# Fitting a nanobody to a bacterial DUF2188 protein

The surface this nanobody covers, on a bacterial DUF2188 domain-containing protein, is a patch of strands and loops. The strands display histidine, valine, proline, lysine and arginine, while the loops add both basic and acidic side chains.

Target: MAEKKPAVHTVPNKDGGWDNKQDGKTISHHPTKAAAEESGRRAAKQDKTEHRIHNKDGKISNANSYGNDPIPPKDKN

Starting nanobody: QLQLVESGGGLVQAGGSMRLSCAASRNITHYELGWHRQAPGKQRELVAKILDDYIFYADSVKGRFTISRDNTKNTVYLQMNSLKVEDTAVYYCAALSYYSSDLYWGQGTQVTVSS

Here is the predicted structure of the unmutated complex.
Amino acid sequence: MAEKKPAVHTVPNKDGGWDNKQDGKTISHHPTKAAAEESGRRAAKQDKTEHRIHNKDGKISNANSYGNDPIPPKDKN
Amino acid sequence: QLQLVESGGGLVQAGGSMRLSCAASRNITHYELGWHRQAPGKQRELVAKILDDYIFYADSVKGRFTISRDNTKNTVYLQMNSLKVEDTAVYYCAALSYYSSDLYWGQGTQVTVSS
Repeated sequence: MAEKKPAVHTVPNKDGGWDNKQDGKTISHHPTKAAAEESGRRAAKQDKTEHRIHNKDGKISNANSYGNDPIPPKDKN
Repeated sequence: QLQLVESGGGLVQAGGSMRLSCAASRNITHYELGWHRQAPGKQRELVAKILDDYIFYADSVKGRFTISRDNTKNTVYLQMNSLKVEDTAVYYCAALSYYSSDLYWGQGTQVTVSS
């Protein structure tokens, strides 16, 4: 049975810019959030997995699933 | 499938320190781990989370709290220093799978900070 691919995470980098991470690895780094989001989206689409975008306030502001699993809310209070 | 059990909560005086632990029932390497808290009459809020080497802290705890994980012990920690009365809450451990939308919560542990 084919193994499900891990989600792609777009996160802020504390030293500036934004990273895409997958399976414990930084797969790309970009100077802007928009560039990182676009690159992360392509990676998640290629792998048919989720793309989770983390804002600087820690919340996931835009999450897309390319594999049918919904993104759960991080804070429901 | 993934069970999380918090421990380490209790009563502590303001200015004191306390460490919370969250034991997971299976390997946590492929999870985003986090601590949330809920004070009486308030909504649950994210305190800290860790995803690989990416770490986030809420502004209210930055510089005072440290999240860490030990994947070999399947445990997530929250070291809380310089505690304030406003840190009083039930603290919950949370885990979000890298591979699915599954989100798991612990039962919570009470932290009470007295003046």

Every structure here is predicted, and every binding outcome is computed from those structures rather than measured. Numbering runs sequentially along each chain, without an antibody scheme.

At the start, the binder's CDR2 region lies against target H9, V11, K21 and G58, while CDR3 meets target K4 through A7 and R52. Each round makes substitutions in the parent, the best binder so far, and only an improvement replaces it.

## Round 1: Y54V, Y98F, S100K

Binder Y54 rests on target V11 and P12, while the backbones of binder Y98 and S100 hydrogen-bond to target A7 and R52, respectively. If all three change, does binding suffer?

Yes, predicted binding suffers badly, and no reliable pose emerges. Valine may be too short to replace the ring, though any of the substitutions could be responsible.

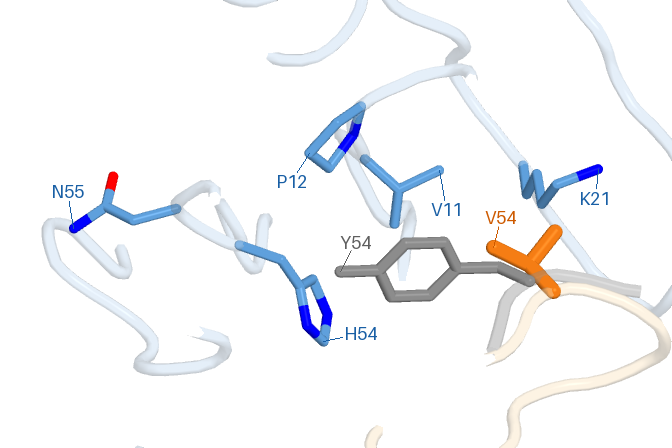
Y54V overlaid on the parent's pose near target V11 and P12, with the old side chain gray, the new orange and the target blue. Throughout, dashed lines are the polar contacts of just the one model drawn; the text counts only contacts that most of the models share.

## Round 2: D52N, L96K, S101N

Binder D52 hydrogen-bonds to target G24, binder L96 leans on target R52, and binder S101 grazes target E50 and R52. Do these substitutions leave binding unchanged?

No, computed binding drops steeply, and the binder's placement is uncertain. Repulsion between the new lysine and target R52 is one possible cause.

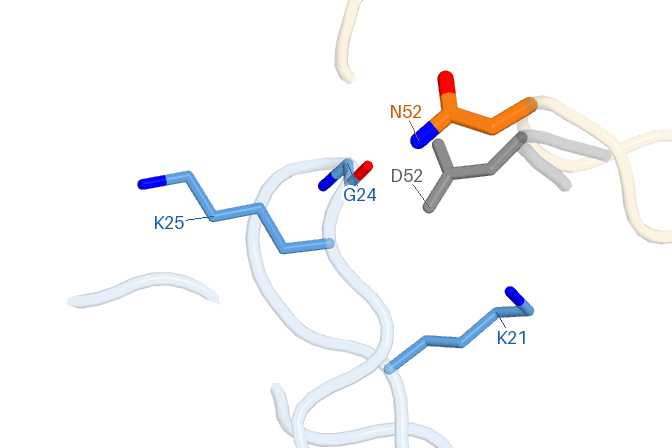
D52N overlaid on the parent's pose near target K21 and G24.

## Round 3: Y99F, S100F

Binder Y99 lies along target K4, K5 and P6, and binder S100 bonds through its backbone to target R52. Is binding lost with phenylalanine at both positions?

Yes, modelled binding declines sharply. Binder F99 keeps its packing but loses a backbone hydrogen bond to target K4. Yet binder F100 now touches that lysine and binder S101 bonds to target E50, so the contacts hardly explain so large a fall.

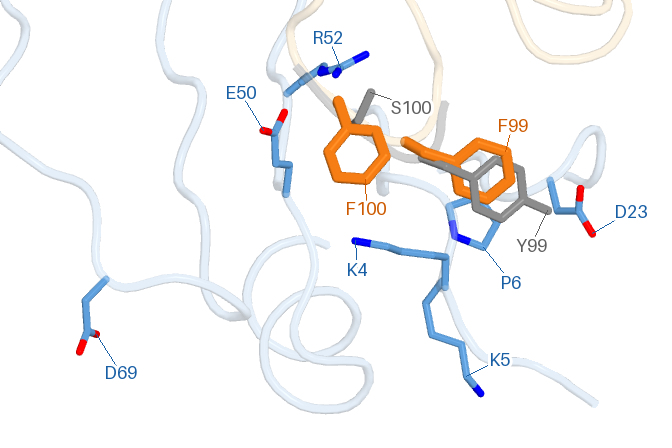
Y99F and S100F near target K4, P6 and R52.

## Round 4: Y98F, S101K, L103E

Binder Y98 pairs backbones with target A7, binder S101 only brushes target E50 and R52, and binder L103 makes no lasting contact. Would replacing them hurt binding?

No, predicted binding actually improves, and this becomes the parent. The pose shifts: binder K101 forms a salt bridge with target E50, binder F98 adds packing on target D23, and binder D52 bridges to target K21. Better charge pairing plausibly helps, although no substitution is tested alone.

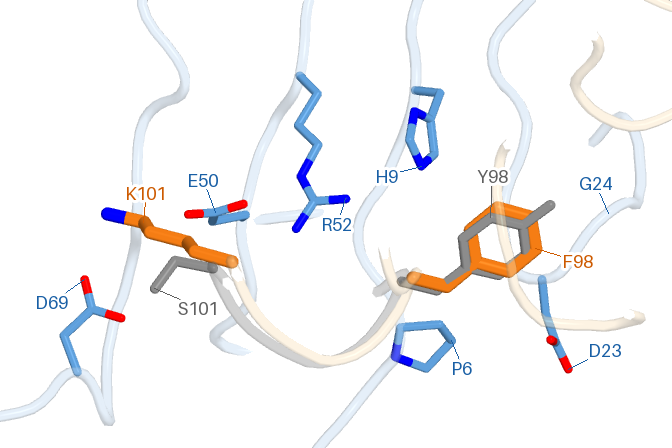
Y98F and S101K near target D23 and E50.

## Round 5: L51Y

Binder L51 sits against target H9 and K21. Does tyrosine leave binding as it is?

No, computed binding goes down. Y51 keeps both contacts and adds a hydrogen bond to the backbone of target G24. The contacts don't explain the loss, but the larger ring may fit less comfortably.

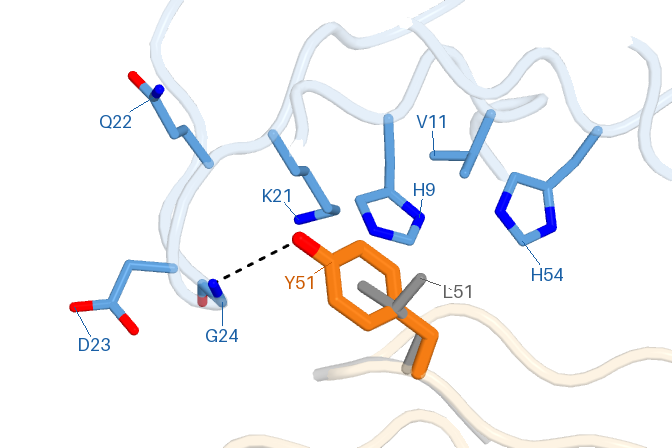
L51Y among target H9, K21 and G24.

## Round 6: H30K, L96W

Binder H30, in CDR1, hydrogen-bonds to target D23, and binder L96 touches target R52. Is binding lost with lysine and tryptophan here?

No, a gain is predicted, and both substitutions carry forward. Binder K30 makes a salt bridge with target D23, which binder Y99 now also bonds to, while binder W96 rests on target R52. Lysine is more reliably charged than histidine, and tryptophan offers arginine a broad aromatic face, so either could contribute.

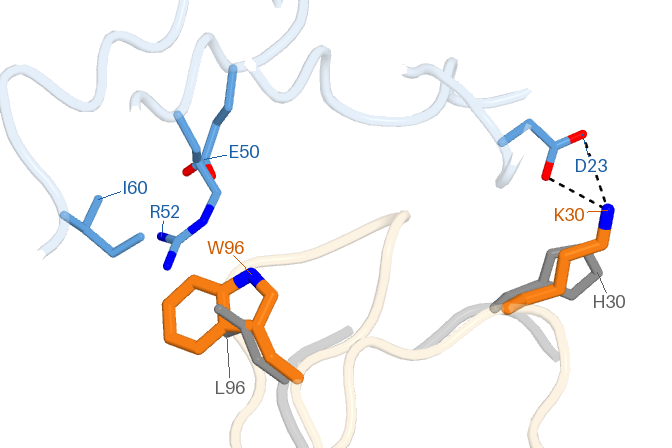
L96W and H30K with target R52 and D23.

## Round 7: W96L, F98L, K101N

Binder W96 covers target R52, binder F98 meets target A7, D23 and G24, and binder K101 pairs with target E50. If these are replaced, does binding suffer?

Yes, modelled binding suffers greatly. Binder L96 scarcely reaches target R52, binder L98 packs against target H9, and binder N101 trades the salt bridge for a hydrogen bond to target R52. Reduced packing and charge pairing probably both matter.

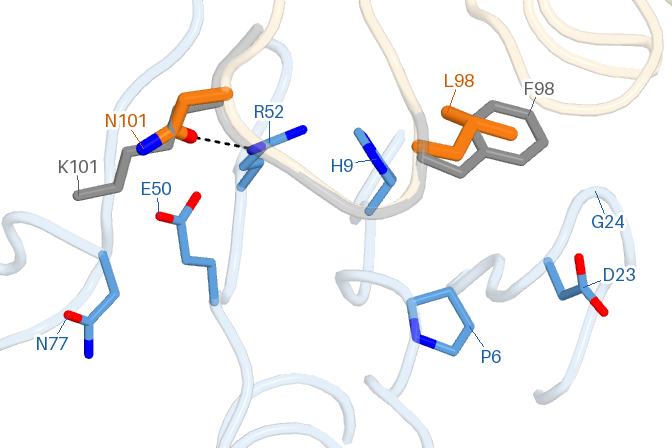
F98L and K101N near target H9, E50 and R52.

## Round 8: D52E, Y54Q, F56H

Binder D52 bridges to target K21, binder Y54 covers target V11, P12 and H54, and binder F56 lies on target D57 and G58. Is binding unchanged by these substitutions?

No, predicted binding plunges, leaving no dependable pose. More polar replacements may pack poorly, and glutamate's extra length may misplace its charge.

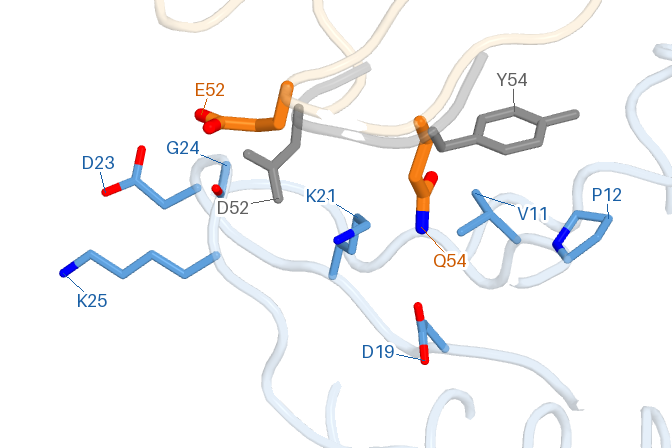
Y54Q and D52E overlaid on the parent's pose near target V11, P12 and K21.

## Round 9: D53Y, F56M, F98Y

Binder D53 also bridges to target K21, binder F56 covers target D57 and G58, and binder F98 pairs backbones with target A7. Does changing them cost binding?

Yes, the computed cost is heavy, and the pose is unresolved. Since the starting design accommodates Y98, suspicion falls more on the lost charge at 53 or the lost ring at 56.

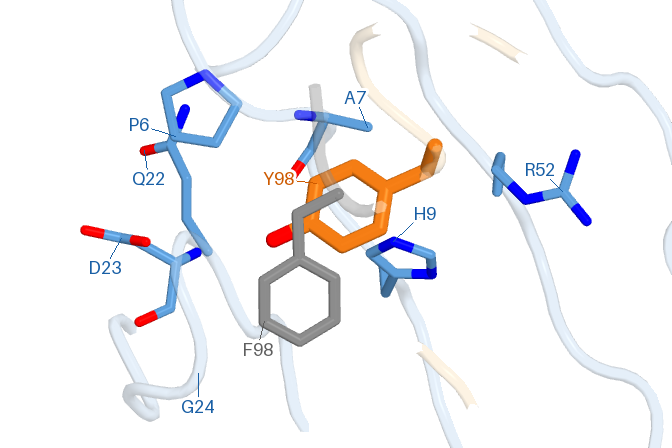
F98Y overlaid on the parent's pose near target A7, D23 and G24.

## Round 10: D52E, F56K, Y99M

Binder D52 pairs with target K21, binder F56 rests on target D57 and G58, and binder Y99 touches target K5 and P6 while bonding to target D23. Would these substitutions weaken binding?

Yes, expected binding is far weaker, with no trustworthy placement. Removing aromatic packing from both CDR2 and CDR3 may be too much.

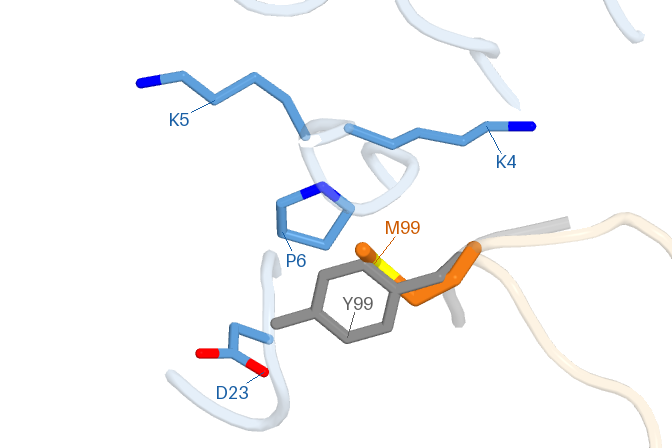
Y99M overlaid on the parent's pose near target K5, P6 and D23.

## Round 11: F98S

Binder F98 lays its ring on target D23 and G24 and pairs backbones with target A7. Does serine leave binding unchanged?

No, predicted binding goes up, and S98 joins the parent. It keeps the backbone pairing, touches target P6 and hydrogen-bonds to target H9. The pose shifts, and binder E32 gains a salt bridge with target R52. A small polar side chain seems to let the binder settle more favorably.

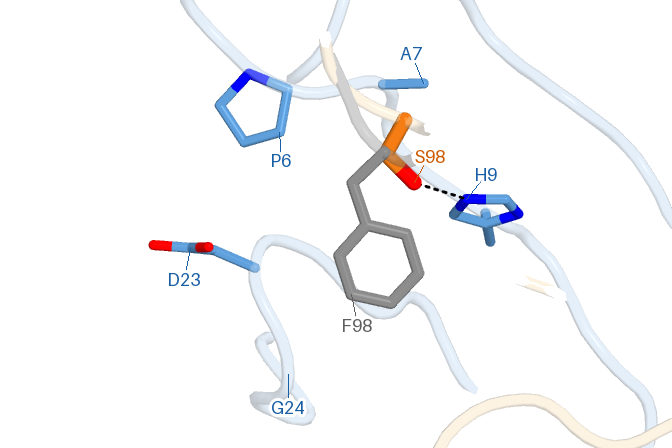
F98S beside target P6, A7 and H9.

## Round 12: L33M, W96L, K101N

Binder L33 has no consistent contact, binder W96 now spans target A7, H9 and R52, and binder K101 bonds to target K5 and T49 while touching target E50. Is binding lost when all three change?

Yes, modelled binding falls a long way. Binder L96 only skims the target, binder N101 bonds to target E50 and R52, and binder E32 loses its salt bridge as the pose shifts. Round 7 shares W96L and K101N, which implicates that pair without separating them.

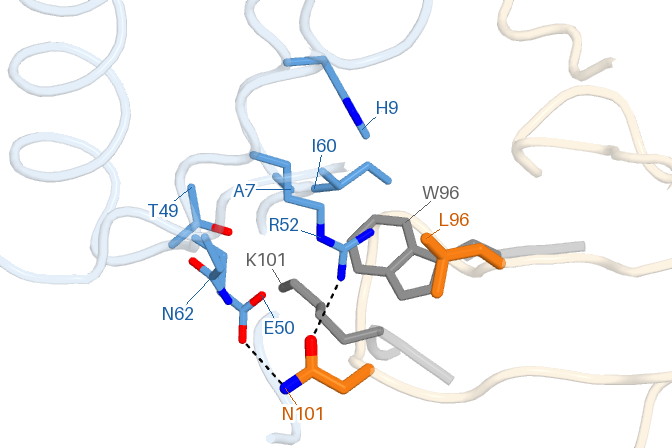
K101N and W96L near target H9, E50 and R52.

## Round 13: E32S, Y54S, F56R

Binder E32 pairs with target R52, while binder Y54 and F56 cover the patches around target V11 and G58. If all three go, does binding suffer?

Yes, computed binding suffers severely, and no convincing pose remains. Giving up an acid and both rings probably weakens attraction and fit together.

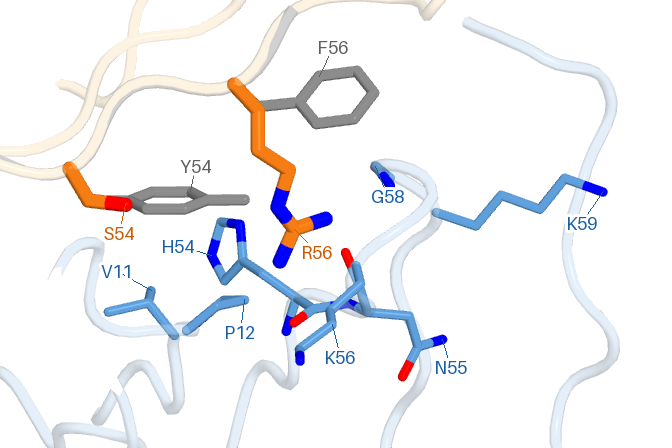
Y54S and F56R overlaid on the parent's pose near target V11, P12 and G58.

## Round 14: K49H, D53W

Binder K49 hydrogen-bonds to target H54 and the backbone of target G58, and binder D53 pairs with target K21. Does binding hold steady with histidine and tryptophan?

No, predicted binding drops markedly, without a credible pose. Histidine may lack lysine's reach, and tryptophan cannot supply a salt bridge.

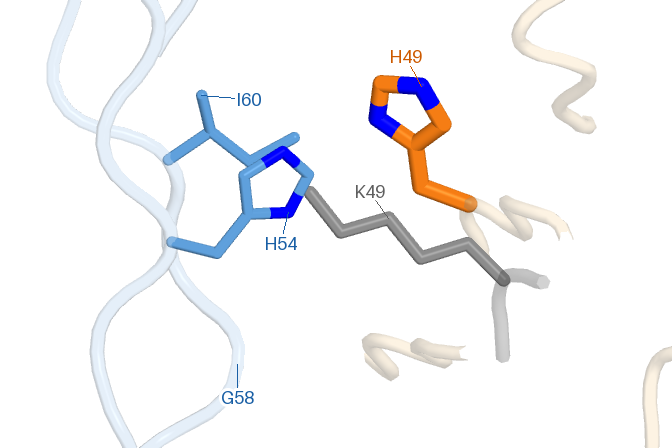
K49H near target H54, G58 and I60.

## Round 15: S98M

Binder S98 touches target P6 and hydrogen-bonds to target A7 and H9. Is binding lost with methionine?

Yes, the modelled loss is large. The backbone bond to target A7 survives, but the other contacts of this residue disappear. As in round 11, the position appears to favor serine's small size, its hydroxyl or both.

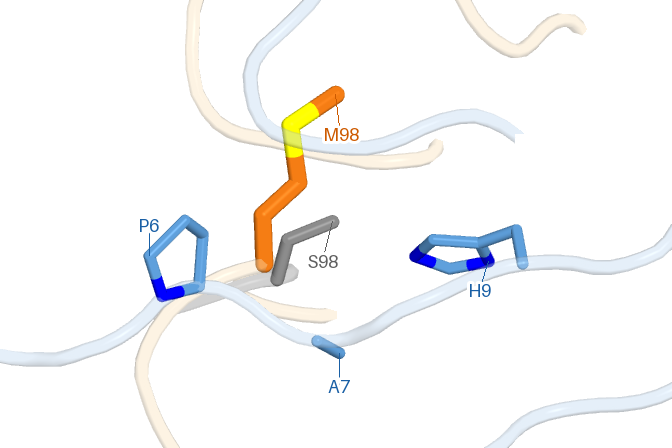
S98M beside target P6, A7 and H9.

## Round 16: F56I, Y99P, K101D

Binder F56 covers target D57 and G58, binder Y99 meets target K4, P6 and D23, and binder K101 lies against target T49 and E50. Would replacing them harm binding?

Yes, expected binding is much poorer, and the pose is in doubt. Proline could distort CDR3, aspartate could repel target E50, and isoleucine lacks a flat ring.

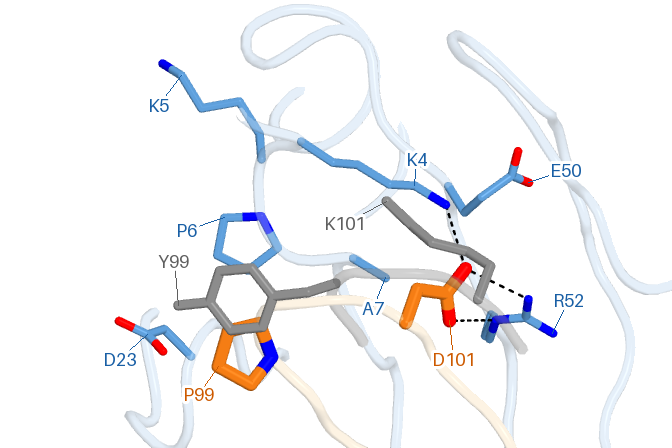
K101D and Y99P near target P6, D23 and E50.

## The resulting design: H30K, L96W, Y98S, S101K, L103E

The best design comes from round 11. Its modelled interface is confident, and its predicted binding is far better than at the start.

Final nanobody: QLQLVESGGGLVQAGGSMRLSCAASRNITKYELGWHRQAPGKQRELVAKILDDYIFYADSVKGRFTISRDNTKNTVYLQMNSLKVEDTAVYYCAAWSSYSKDEYWGQGTQVTVSS

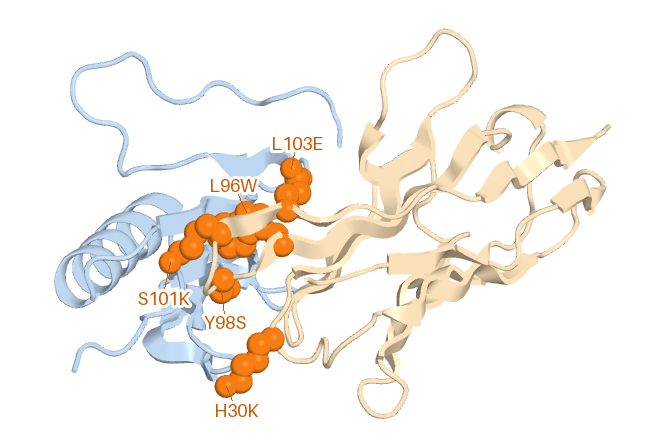
The final complex, with the target pale blue, the binder pale orange and side chains that differ from the start as orange spheres.

What, then, does this target want? The predictions favor complementary charges: binder K30 for target D23, binder E32 for target R52, and binder D52 and D53 for target K21. In CDR3 they favor a broad aromatic at 96, a small polar residue at 98, tyrosine at 99 and lysine at 101. Binder E103 comes along without a demonstrated role.

Around CDR2, they favor keeping the long hydrogen-bond donor at 49, leucine at 51 and the rings at 54 and 56. Only positions 51 and 98 are tested alone, so the other preferences are less certain. On this computed evidence, avoid stripping away those rings or charge pairs, putting tyrosine at 51, or returning bulk to 98.